User: A tyrosine sits between the two active-site cysteines of mitochondrial glutaredoxin-2. What does a minibinder need to fit the surface around it?

Target: MGNQSSSDPEQLSMSKEFVEATIRDNKVVVFSKTYCPYCKMAKQQLNKYKGKYKEEPLIIEIENRKDCEQIQAILGKITGGRTVPRVFINGKCIGGGSETKAAEDSGQLKVMLSDAGAI

Starting binder: NEQRRQLRGREQKIERKIREGRRTGQPREAARQILRILRDQAEVAQAERRRRQQNPELFQNEQDNRELEEPYELMMQAIRRFLREVRRLLA

The predicted pose of the binder on its target:
Amino acid sequence: MGNQSSSDPEQLSMSKEFVEATIRDNKVVVFSKTYCPYCKMAKQQLNKYKGKYKEEPLIIEIENRKDCEQIQAILGKITGGRTVPRVFINGKCIGGGSETKAAEDSGQLKVMLSDAGAI
Amino acid sequence: NEQRRQLRGREQKIERKIREGRRTGQPREAARQILRILRDQAEVAQAERRRRQQNPELFQNEQDNRELEEPYELMMQAIRRFLREVRRLLA
């Protein structure tokens, strides 16, 4: 069977390229799991700008991906936190659900989205 | 409450795994699957709370802090409930 362990160097390299390319090539990215309350909280804040987006946020649901653990390990290495949600705007991690809500409530989320050219 | 609705979908998945473990006579496999789900949820909840505690200057709004802590409380309550259900499944 084509199973690969989380320590397989080739699989980890492919997952790393996917994560890095996704963050680089999209103005707003959320790595997420479908039923996670904090993931839904992050999405809710971003959805307040629905209709204003020039480029819609890209949502990557990872819970059913075969490389879910590798993606989380890579997120941990590049951001200091492996848990979802991980929210990226203009290639920079702004945090998870808590940070996204705090940014919205302070007005900073709108600034970040505008500076990225997403809205 | 939107946060309670979000948790209900996960709870239903866990409840299905409990029923399947009893029906198929494979309670240990069902328990392993449930425990993996619960550990993942605990990791998320704890990581969110820890970052709020470690970055107090970003989380000064009291109403926001209450709203951010509510999903933590609900997630941990569900985790404790399902740990009891796993214990019963293996008894």

Model: That tyrosine is target Y38, and the binder faces it and its surroundings with three helices. Every structure and outcome here is computed, and none is measured. Each mutant carries one binder replacement and is compared with the incumbent, the best design so far.

User: V44, in helix 2, rests against target T83. What does V44N do?

Model: Predicted affinity is about the same, so V44 stays. Asparagine still meets target T83, which suggests that a small, neutral polar group can fit here.

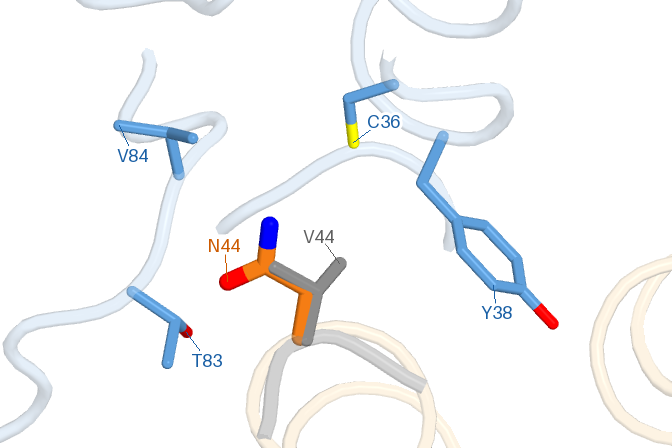
V44N, with the old side chain gray, the new one orange, and target C36, Y38, T83 and V84 blue. Here and below, any dashes link polar atoms that lie close in one sampled model; the text follows the consensus of the predictions, so the two can differ.

User: And P71L, where proline in helix 3 contacts target Y38?

Model: It is predicted to improve binding and becomes the incumbent. Leucine keeps that contact, while helix 1 gains contacts with target Y35, P37 and Q44, and helix 2 loses some with target T83 and S98. Removing proline may regularize the helix and let the binder settle differently.

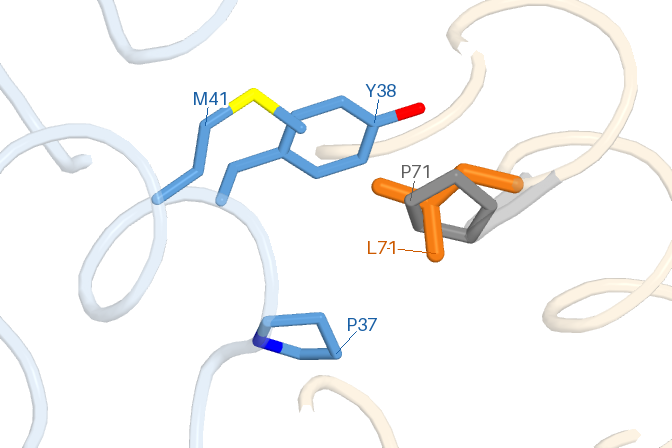
P71L beside target P37, Y38 and M41.

User: R8, in helix 1, only grazes target K40. How does R8Y fare?

Model: The mutant is level by the score and is not kept. Tyrosine is just as marginal, so this position probably contributes little.

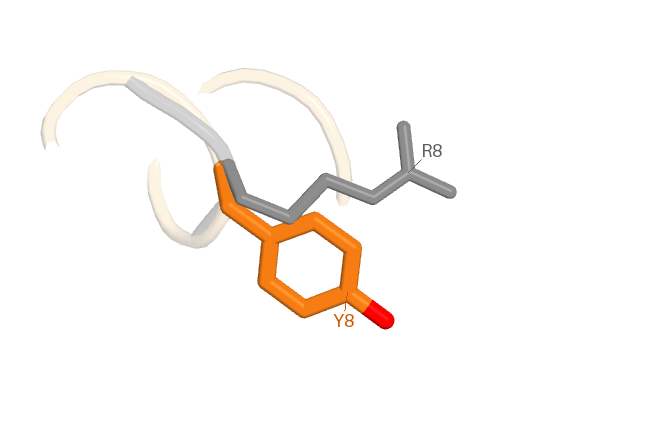
R8Y, with no target residue near enough to draw.

User: D40, in helix 2, forms a salt bridge with target K33. What about D40E?

Model: Predicted affinity is far lower, and D40 stays. The mutant cannot be placed reliably on the target, so there are no contacts to explain why one extra methylene costs so much.

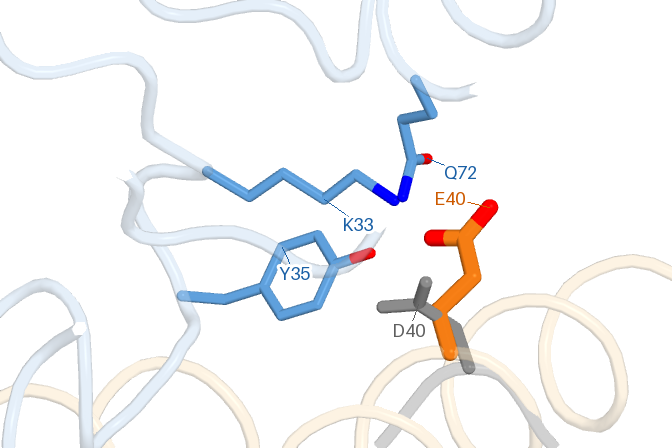
D40E overlaid on the incumbent's pose, near target K33, Y35 and Q72.

User: Q6, in helix 1, touches target P37 and M41 and hydrogen-bonds to target Q44. What happens with Q6R?

Model: It is predicted to impair binding severely and is dropped. No dependable binding arrangement emerges. A long, positive side chain might be unwelcome beside target K40, but that is conjecture.

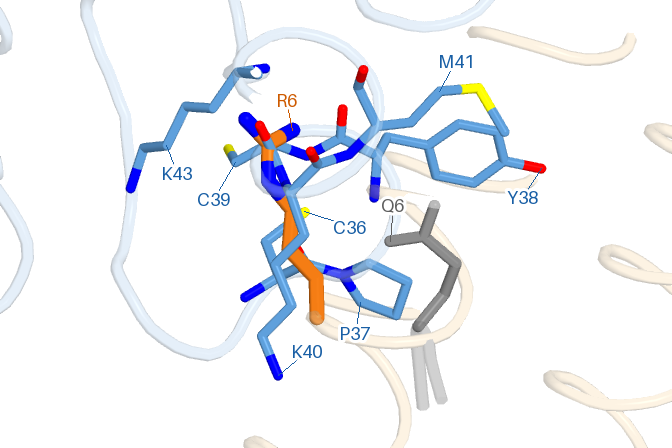
Q6R overlaid on the incumbent's pose, near target P37, K40 and M41.

User: V44 now lies against target Y38 and T83. What does V44D change?

Model: This replacement is expected to reduce affinity, so valine remains. Aspartate hardly reaches those residues, and binder Q41 loses contact with target Y35 and C36. Since the similarly sized asparagine is tolerated in the starting design, the likely cost is partly burying a charge.

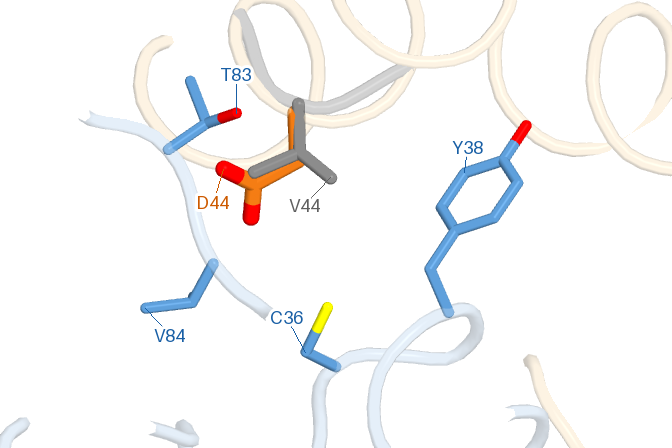
V44D among target C36, Y38, T83 and V84.

User: How about Q6L, replacing the glutamine that meets target P37, M41 and Q44?

Model: Predicted affinity is higher, making this the incumbent. Leucine gives up the hydrogen bond to target Q44 but touches target P37, K40 and M41, with a backbone hydrogen bond to that lysine. Proline, methionine and the lysine's carbon chain offer a nonpolar patch, which plausibly suits leucine better than glutamine or arginine.

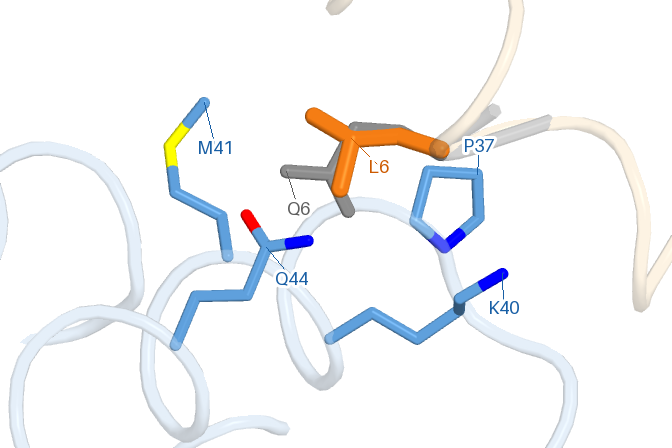
Q6L beside target P37, K40, M41 and Q44.

User: I37, in helix 2, leans on target Y35. What follows from I37N?

Model: The mutant is inferior by the score, and I37 stays. Asparagine makes no lasting target contact, probably because it lacks the nonpolar surface that isoleucine offers the ring.

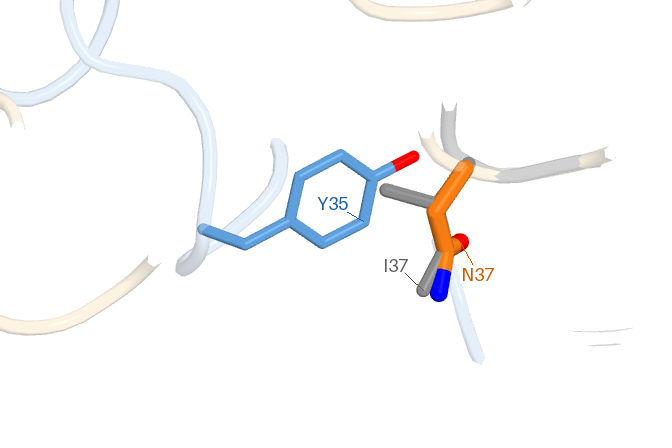
I37N beside target Y35.

User: D64, in helix 3, pairs with target K101 but lies near the negative target D105. What about D64V?

Model: Expected affinity hardly moves, so D64 remains. Valine touches both residues, and binder N61 gains a hydrogen bond to target D105. Losing an attraction and a repulsion together may roughly cancel.

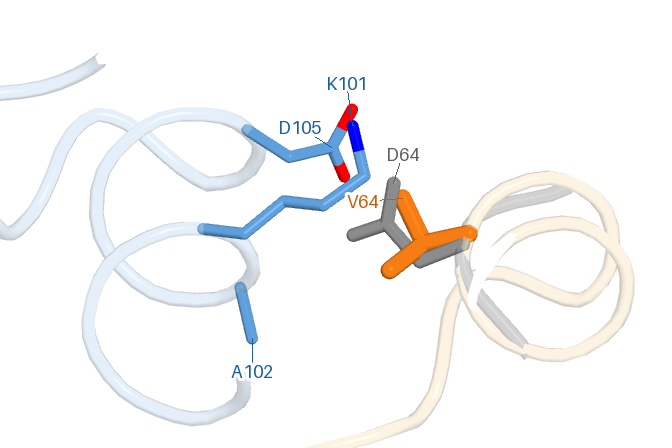
D64V near target K101, A102 and D105.

User: R10, in helix 1, lies against target Y35, and their backbones share a hydrogen bond. How does R10F do?

Model: It is expected to enhance affinity and becomes the incumbent. Phenylalanine keeps both interactions and adds target P37, although binder L6 loses that contact. Binder A45 and L71 also reach target Y38 and M41, respectively. A flat ring probably fits the tyrosine and proline better than a flexible, charged chain.

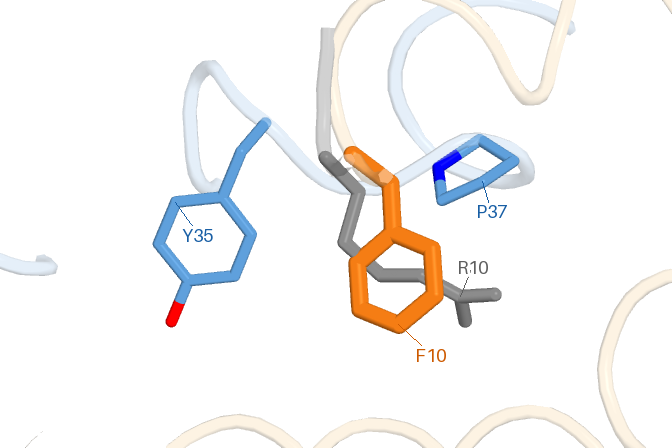
R10F beside target Y35 and P37.

User: L58, in a binder loop, just brushes target A102. And L58Y?

Model: Predicted binding is essentially unchanged, and L58 stays. Tyrosine contacts target E99 and A102 and hydrogen-bonds to the former's backbone. Those gains may only repay the cost of ordering a loop and displacing water.

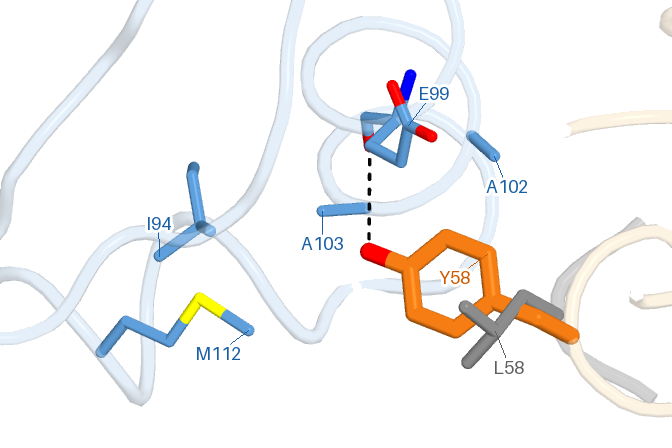
L58Y near target E99, A102 and A103.

User: What does D40Y do to the position that forms the salt bridge with target K33?

Model: It roughly ties with the incumbent by the score and is not adopted. Tyrosine touches target K33, Q72, T83 and V84, hydrogen-bonding to target Q72 and the backbone of target R82 and V84. These contacts may compensate for the lost bridge. The result also argues against size alone explaining D40E.

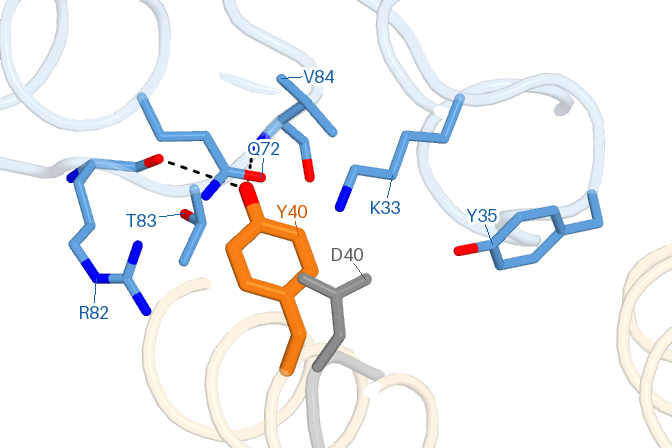
D40Y among target K33, Q72, R82, T83 and V84.

User: G9, in helix 1, scarcely meets target Y35. What about G9M?

Model: No real change in affinity is predicted, so glycine remains. Methionine only skims target T34 and Y35, apparently finding no pocket to fill.

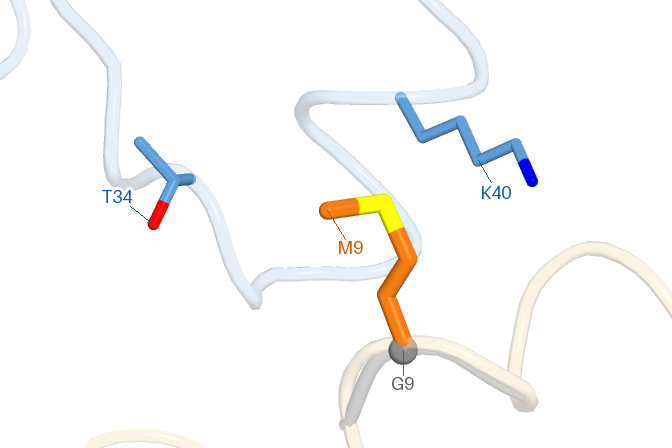
G9M near target T34 and K40.

User: F59, in the binder loop, covers target S98, E99 and A102. How does F59K compare?

Model: Predicted affinity is similar, and the incumbent stands. Lysine holds no steady contact, while binder R51 settles against target E99. The ring's contacts therefore seem dispensable.

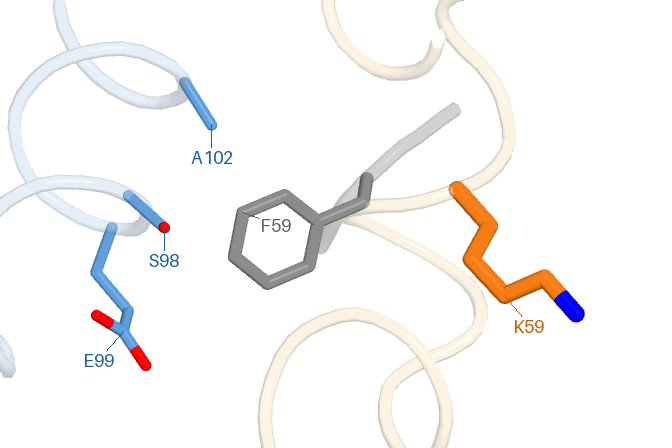
F59K near target S98, E99 and A102.

User: F10 sits against target Y35 and P37. What does F10Y bring?

Model: The two are comparable by the score, and F10 stays. Tyrosine preserves both contacts and the backbone hydrogen bond, suggesting that the ring matters and the hydroxyl adds little.

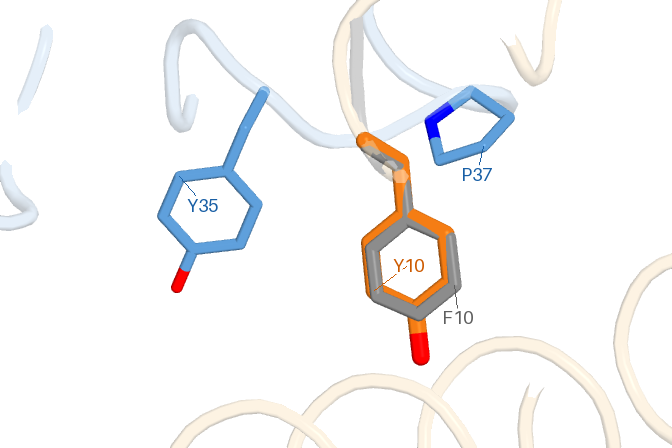
F10Y beside target Y35 and P37.

User: E48, in helix 2, touches target Y38 and G96 and hydrogen-bonds to target G97 and S98, close to the like-charged target E99. What about E48L?

Model: The replacement is predicted to impair binding, so E48 stays. Leucine retains only the contact with target Y38. Glutamate's hydrogen bonds, to the backbone of both residues and to the serine hydroxyl, probably outweigh the nearby repulsion.

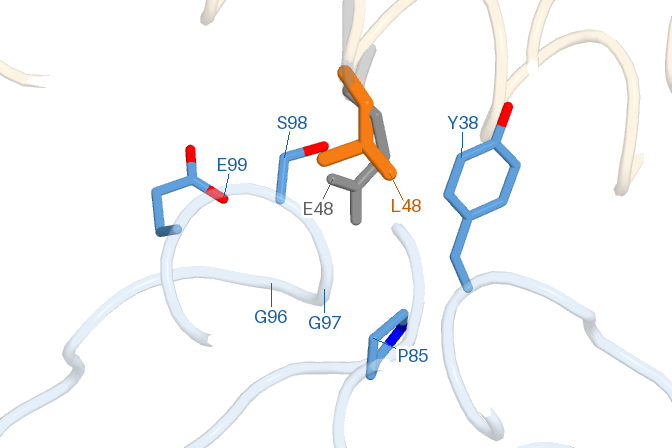
E48L among target Y38, G96, G97, S98 and E99.

User: And L58F, at the loop leucine that brushes target A102?

Model: Expected affinity is about equal, and L58 remains. Phenylalanine reaches target E99, A102 and A103, but as with tyrosine, extra contact here brings no evident benefit.

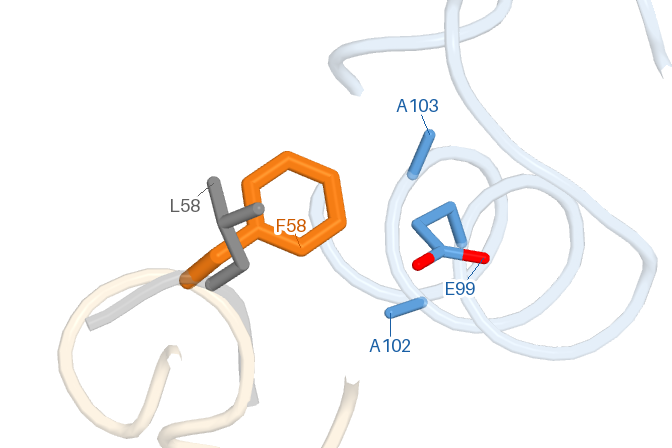
L58F near target E99, A102 and A103.

User: Which design ranks highest overall?

Model: The one carrying Q6L+R10F+P71L. It is far superior to the start by the score, and its interface is predicted with confidence.

Final binder: NEQRRLLRGFEQKIERKIREGRRTGQPREAARQILRILRDQAEVAQAERRRRQQNPELFQNEQDNRELEELYELMMQAIRRFLREVRRLLA

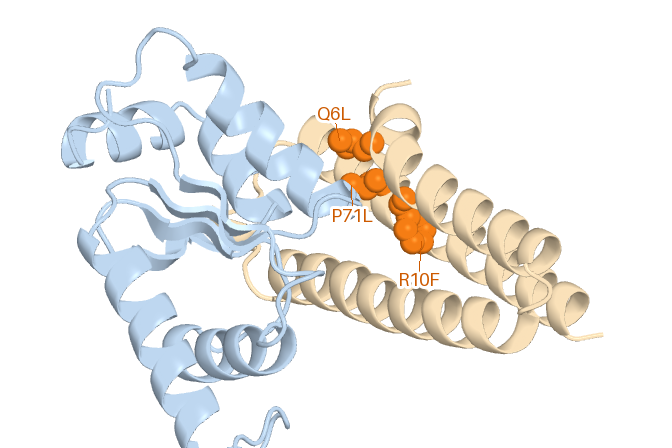
The final complex, with the target pale blue, the binder pale orange and the side chains of Q6L+R10F+P71L as orange spheres.

User: So what does this target want from a binder?

Model: The predictions favor nonpolar cover over target Y35, P37, Y38 and M41. On the binder, that means leucine at 6 and 71, an aromatic ring at 10, isoleucine at 37, and a small, uncharged residue at 44. They also favor a polar anchor, with binder E48 hydrogen-bonded to target G97 and S98. Facing target K33, binder position 40 accepts aspartate or tyrosine.

They disfavor arginine at 6 and glutamate at 40 most strongly, followed by asparagine at 37, aspartate at 44 and leucine at 48. The replacements at binder positions 8, 9, 58, 59 and 64 make little predicted difference, even when they add contacts.